Mutating an antibody Fv against the SPOR domain of stage II sporulation protein B

The target is the SPOR domain of Bacillus subtilis stage II sporulation protein B.

Target sequence: EGTYKTYAVQAGKFSNEKGAETLTEQLTEKGYSAVSLSKDDGYTYVIAGLASEKEVSQQLGQVLIDSDFEAWGGKE

Starting heavy (HC) and light (LC) chains, each numbered sequentially: VH: EVQLVESGGGLVKPGGSLRLSCAASGFTFSKYDMHWVRQTPEKRLEWVATIDKYGDKTYFPDSVKGRFTISRDNAKNSLYLQMNSLRAEDTAVYYCARNPETTKGSDYHWMDVWGQGTTVTVSS VL: DIVMTQTPLSLSVTPGQPASISCKSSQRLDSDWSPTSLNWYLQKPGQSPQLLIYYVSNRASGVPDRFSGSGSGTDFTLKISRVEAEDVGVYYCMQDRNILYTFGGGTKVEIK

Predicted structure:
Amino acid sequence: EGTYKTYAVQAGKFSNEKGAETLTEQLTEKGYSAVSLSKDDGYTYVIAGLASEKEVSQQLGQVLIDSDFEAWGGKE
Amino acid sequence: EVQLVESGGGLVKPGGSLRLSCAASGFTFSKYDMHWVRQTPEKRLEWVATIDKYGDKTYFPDSVKGRFTISRDNAKNSLYLQMNSLRAEDTAVYYCARNPETTKGSDYHWMDVWGQGTTVTVSS
Amino acid sequence: DIVMTQTPLSLSVTPGQPASISCKSSQRLDSDWSPTSLNWYLQKPGQSPQLLIYYVSNRASGVPDRFSGSGSGTDFTLKISRVEAEDVGVYYCMQDRNILYTFGGGTKVEIK
């Protein structure tokens, strides 16, 4: 076992879960199956991927952007 | 042309109530989260309420929570602020303000359009 | 609540000279992965506030390029490269890092 770091790929940030649920459905329809919701600071975040390396999470974020989604990688 | 026009301000005694209205025009009102922001006589800006575009979620700071209610009627392009148990520190110019339209991934959280304001004075 | 502190409280500027306004937050507003939640508004005399800058450095529609924003973490700056008479008013920063939005106390800009 090495160091365990997990970097999230955020696909969206919402004040209302209805928006997060809609985005989750859109991502799942496009084949992104590892989508989850996380709540913090009064917002609901849509997490579209996890990676063990920050650079990989950023590359996954770019794949989402290339597929016409917003994405932000590198969050642990 | 995008417009927000507030009304319903006036003079009210402490403990009283007042209902403010905001008429929206020039955009599809139901697509936008909306805010109320007040400006005190000392010129401080204070956020006082937010309602999402669905009318489903509302948010308030502790200073007004339990006393103020925000609502909207999307069929009438109207936003409302019900203010109860008013105090002298609620004296302010009240603005309604529009949040930007949600895009593909995120809500945005600033006020891109403001009304002209309506004045509420709470005084004995 | 996130406290937003602006300095100076007022600024008297010779026309054509630069101006700089500081906004400091009690907590970090940036992250590695989300746009930084710091916005600026201008209220000209007799008018309602208007959006000037969003996400630290992006000018709102119609805002002249003499306005620029910068900063990170807890320290943010609004600069006017050459102040004009129409720039007179009170400038406010605002954070949206959390859903409980807060404004700075304002900086009054005047022409001397």

All structures and outcomes here come from computational prediction, not from measurement.

What does HC D56E + HC K104M do to the starting design?

It yields an equally poor predicted binder. One mutation lengthens an acidic side chain in CDR-H2, and the other removes a positive charge from CDR-H3. Neither version can be placed reliably on the target, so the starting design remains the parent, the one that mutations are built on.

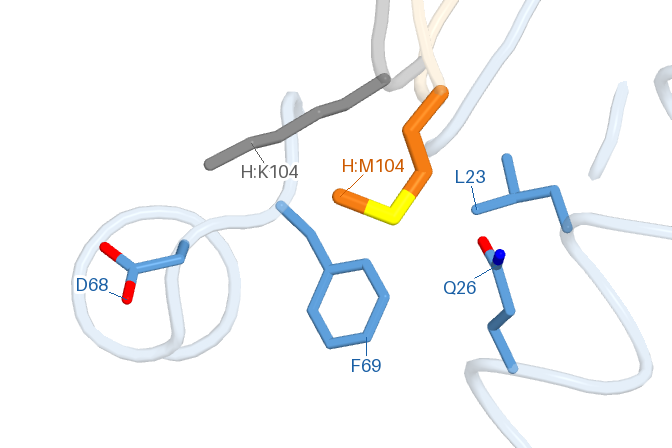
HC K104M is shown with the old side chain in gray, the new one in orange and target L23, Q26, D68 and F69 in blue. Only one of the repeated predictions is pictured each time, with dashes for its possible hydrogen bonds; a bond that most other predictions lack is treated as absent in the text.

How does HC G105R fare?

Predicted binding is just as poor as the parent's. A flexible CDR-H3 glycine becomes a long, positively charged arginine, but where the antibody sits is still uncertain, and the mutation is dropped.

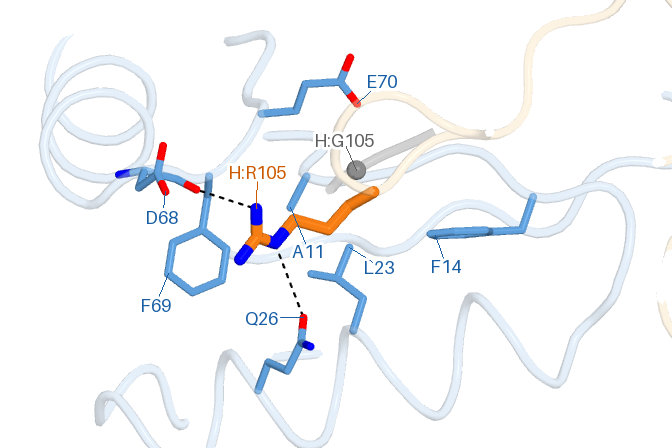
HC G105R is shown with target A11, F14, L23, Q26, D68, F69 and E70.

What comes of HC G105L + LC I99Y?

The pair is predicted to make no difference. Leucine adds hydrophobic bulk to CDR-H3 and tyrosine brings an aromatic ring to CDR-L3, yet no dependable binding arrangement emerges. Neither is kept.

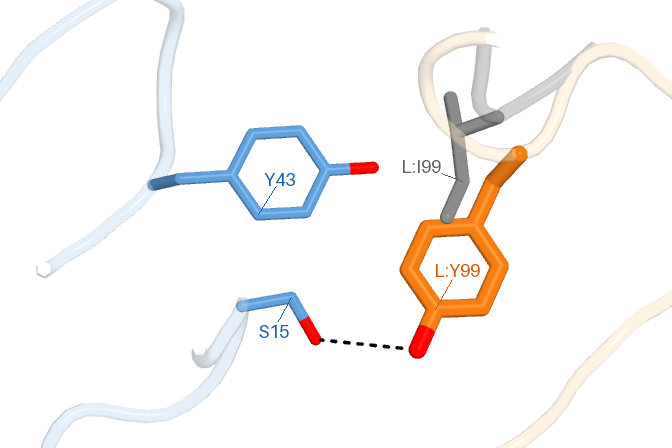
LC I99Y appears with target S15 and Y43, with the old binder laid onto the new pose.

What is the effect of HC K57T?

This design is as poor a predicted binder as the parent. Trading a CDR-H2 lysine for a short, uncharged threonine leaves the complex too uncertain to interpret, so the lysine stays.

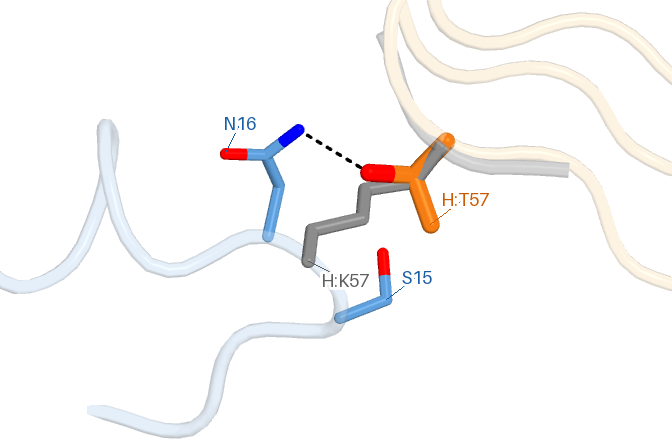
HC K57T is shown beside target S15 and N16.

How does HC D56H + LC R97K compare with the parent?

It is no better and no poorer as a predicted binder. CDR-H2 loses a negative charge, while CDR-L3 keeps its positive charge on a different group. There are no trustworthy contacts to compare, and the parent stands.

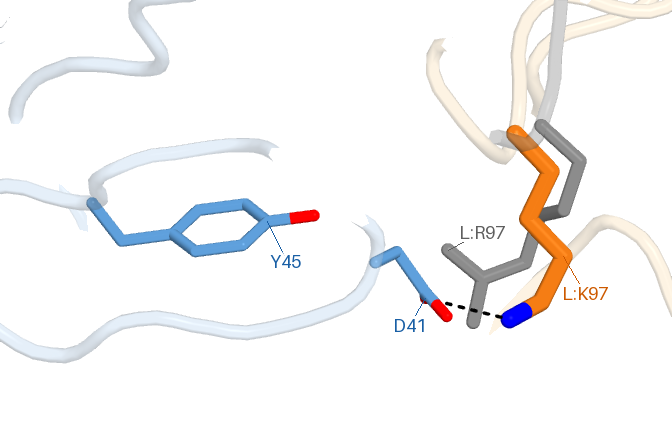
LC R97K appears with target D41 and Y45.

What happens with HC G105L alone?

Predicted binding stays equally poor, and the mutation is discarded. Like arginine at this CDR-H3 position, leucine is not enough to give the starting antibody a well-defined place on the target.

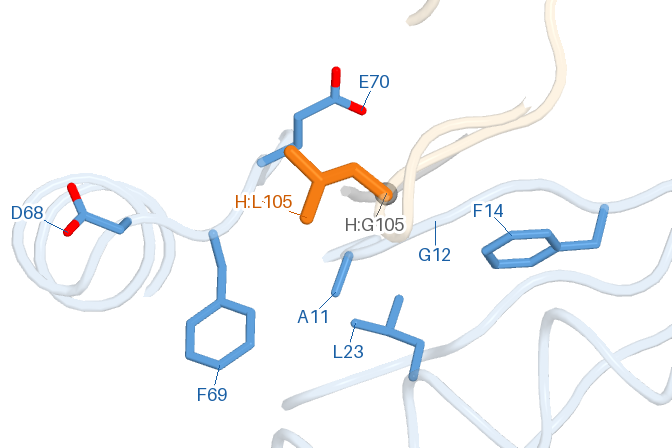
HC G105L is shown among target A11, G12, F14, L23, D68, F69 and E70.

What follows from HC G55D + HC H109F?

The result is a far better predicted binder, and it becomes the parent. Where there was no reliable placement, there is now a defined interface. HC F109 in CDR-H3 rests against target K13, F14, S15 and Y43, while HC D55 in CDR-H2 makes no consistent contact with the target.

Phenylalanine is less polar than histidine and plausibly suits a patch containing two aromatic residues and the hydrocarbon stem of a lysine. The mutations arrive together, however, and the aspartate could act through loop shape, so neither can take sole credit.

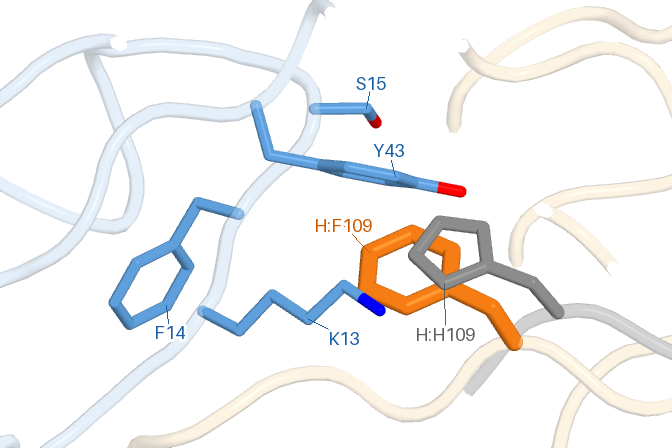
HC H109F is shown with target K13, F14, S15 and Y43.

How does the parent respond to HC K57N + LC D96Y?

The pair is predicted to be severely damaging and is rejected. LC D96 in CDR-L3 forms a salt bridge with target K13 and hydrogen bonds to target Y43 through both backbone and side chain. Tyrosine gives these up and simply lies against target Y43. In CDR-H2, HC K57 rests on target N16, which the shorter asparagine hardly reaches.

Elsewhere, HC Y59 loses its hydrogen bond to the target S15 backbone, and CDR-H3 rearranges its contacts around target D68 to E70. Losing the charge partner of target K13 is a likely cause, though the two mutations are not separated.

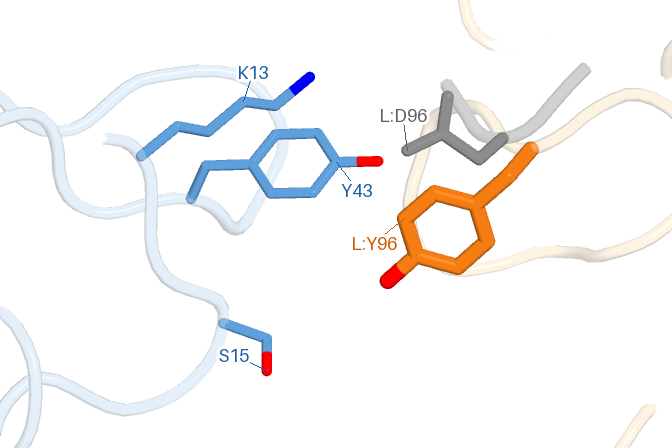
LC D96Y appears with target K13, S15 and Y43.

What does HC S106L change?

It makes a poorer predicted binder, so serine stays. In CDR-H3, HC S106 sits against target G12 and E70 and hydrogen bonds to the target K13 backbone. Leucine keeps that packing and also reaches target W72, but it has no hydroxyl to make the bond.

Neighbouring HC D107 loses its backbone pairing with target K13 too, and contacts shift in other loops. This suggests that a small polar residue lying close to the target strand is worth more here than added hydrophobic surface.

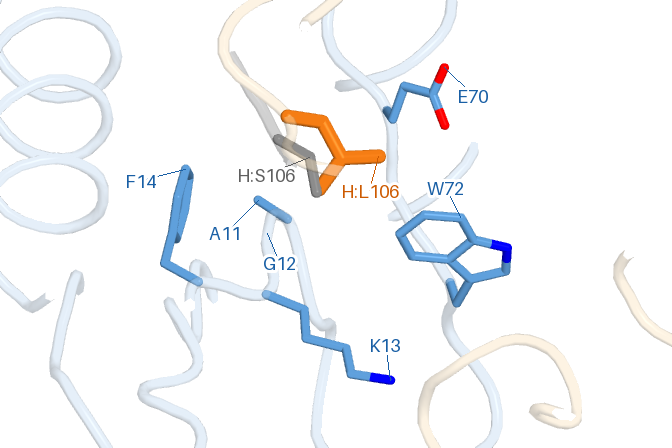
HC S106L is shown among target A11, G12, K13, F14, E70 and W72.

Does LC D32Q alter the prediction?

It is predicted to be harmless but brings no gain, and the parent is retained. LC D32 in CDR-L1 lies against target K75, whereas glutamine only grazes target D40 and K75. Elsewhere, HC K57 gains a salt bridge with target E17 and LC S37 a hydrogen bond to target K13. The negative charge at LC 32 appears dispensable.

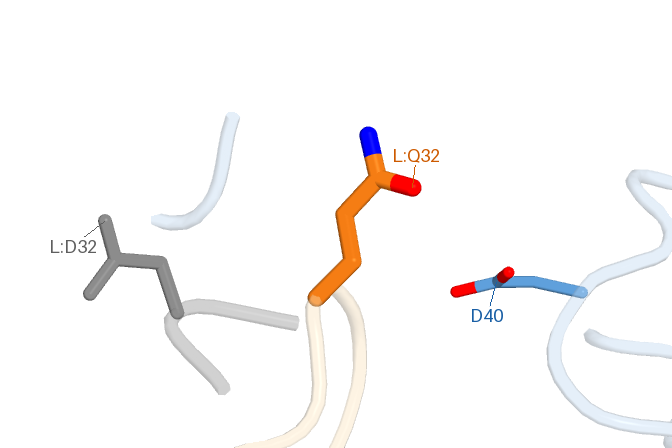
LC D32Q appears near target D40, with the old binder laid onto the new pose.

What about LC D32I + LC S34T?

These CDR-L1 mutations are predicted to be tolerated, with about the parent's result, and are not carried forward. LC 32 moves its contact from target K75 to E76. LC S34 only brushes target Q10, Y45 and W72, while threonine settles against target Q10, K13 and Y45 and hydrogen bonds through its backbone to target Q10 and K75.

Other contacts come and go: target K13 gains hydrogen bonds, but CDR-L3 loses bonds to target Y43 and D41. The gains and losses may roughly cancel.

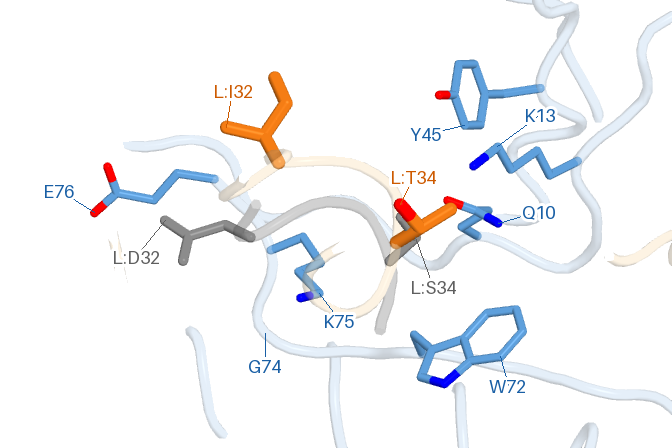
LC S34T and LC D32I are shown with target Q10, K13, Y45, W72, G74, K75 and E76.

Where does HC N99S + HC T102S lead?

It gives a slightly better predicted binder, which becomes the parent. Both CDR-H3 side chains get smaller, and neither position holds a lasting target contact before or after.

The differences lie elsewhere. HC Y59 now leans on target S15, LC S37 hydrogen bonds to target K13, and the LC N98 backbone switches its bond from target D41 to Y43, while LC D96 loses its side-chain bond to target Y43. An indirect effect on loop shape is plausible, but it cannot be assigned to either serine.

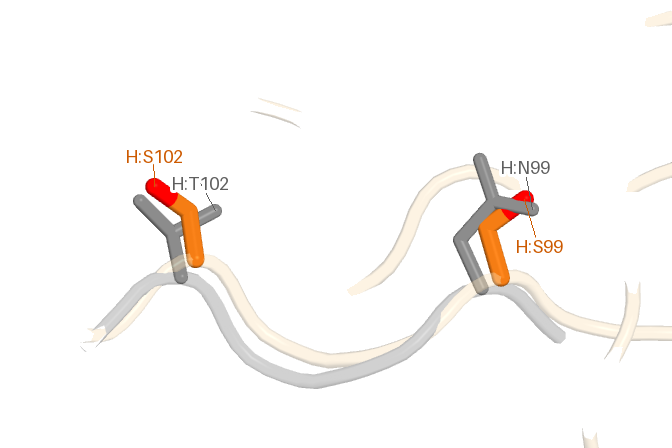
HC N99S and HC T102S are shown with no target residue near enough to draw.

How does LC N98T turn out?

It is predicted to be slightly advantageous and joins the parent. At this CDR-L3 position, asparagine and threonine both sit against target D41 and hydrogen bond through their backbone to target Y43. The contacts are unchanged and do not explain the small gain.

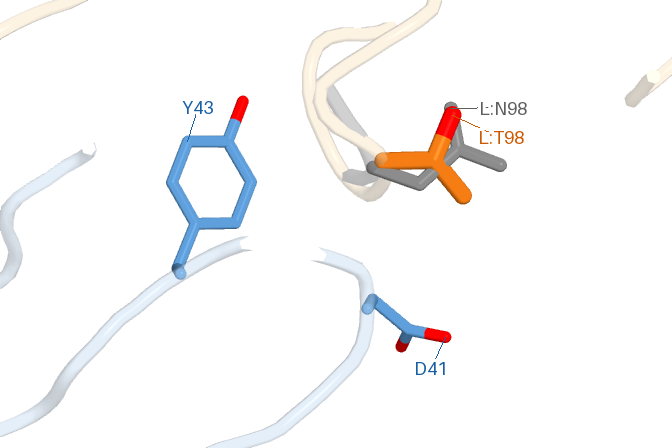
LC N98T appears beside target D41 and Y43.

What is the outcome of HC D56T + LC T98L?

The pair is predicted to be harmful and is set aside. HC D56 in CDR-H2 hydrogen bonds to target N16 and forms a salt bridge with target K18. Uncharged threonine keeps only the hydrogen bond. Leucine at LC 98 still touches target D41 but loses the backbone bond to target Y43.

Contacts with target Q10, K13 and S15 also disappear elsewhere, while LC S34 gains a bond to target K75. The missing salt bridge may well contribute, although either mutation could be responsible.

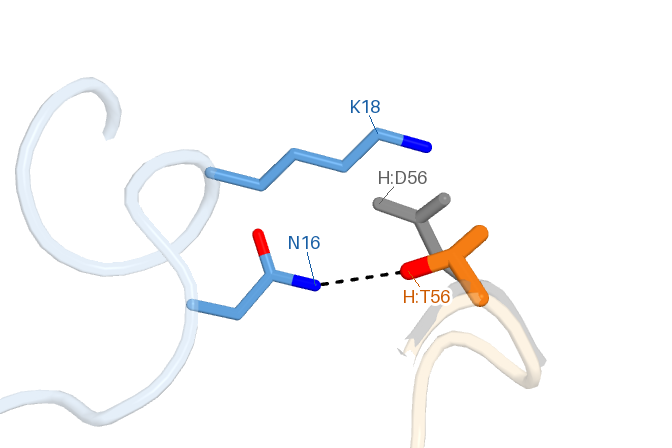
HC D56T is shown with target N16 and K18.

What results from LC W33F + LC T98D?

The combination is predicted to be tolerated without benefit, so the parent stays. In CDR-L1, phenylalanine covers the same target residues as tryptophan, namely A8, Q10, Y45 and I47, which suggests that a smaller ring can serve this largely hydrophobic patch.

Aspartate at LC 98 gives up threonine's packing and backbone bond and puts a negative charge near acidic target D41. Meanwhile, LC D32 gains a salt bridge with target K5, which may offset the expected repulsion.

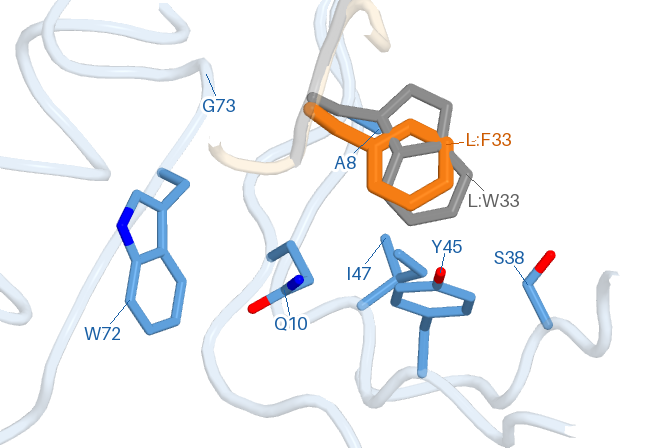
LC W33F appears among target A8, Q10, S38, Y45, I47, W72 and G73.

Which design is the best overall?

It carries HC G55D + HC N99S + HC T102S + HC H109F + LC N98T. It is a far better predicted binder than the start, although confidence in its modelled interface is only moderate.

Final design: VH: EVQLVESGGGLVKPGGSLRLSCAASGFTFSKYDMHWVRQTPEKRLEWVATIDKYDDKTYFPDSVKGRFTISRDNAKNSLYLQMNSLRAEDTAVYYCARSPESTKGSDYFWMDVWGQGTTVTVSS VL: DIVMTQTPLSLSVTPGQPASISCKSSQRLDSDWSPTSLNWYLQKPGQSPQLLIYYVSNRASGVPDRFSGSGSGTDFTLKISRVEAEDVGVYYCMQDRTILYTFGGGTKVEIK

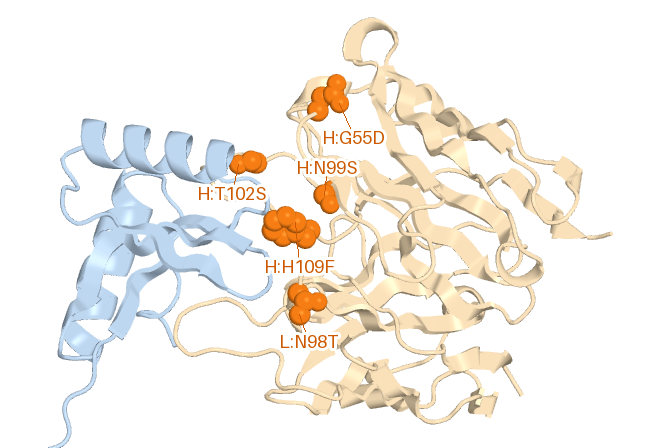
The whole final complex shows the target in pale blue, the binder in pale orange and the side chains that differ from the start as orange spheres.

What does this target want from a binder?

The predictions favor a binder built around target K13, F14, S15 and Y43. Phenylalanine at HC 109 covers this patch, and the largest gain comes when it is introduced together with HC D55. A small hydrogen-bonding side chain suits HC 106, next to the target K13 backbone. Acidic residues at LC 96 and HC 56 complement target K13 and K18, although their value is inferred from paired mutations. Basic HC K104 and LC R97 meet target D68 and target D40 and D41, respectively.

At LC 33, either tryptophan or phenylalanine appears to fit against target Y45 and I47. Threonine at LC 98 and the serine pair at HC 99 and 102 are slightly favored, while LC 32 accepts acidic, polar or hydrophobic side chains. The predictions argue against a bulky hydrophobic residue at HC 106 and against combinations that remove the salt bridges to target K13 or K18.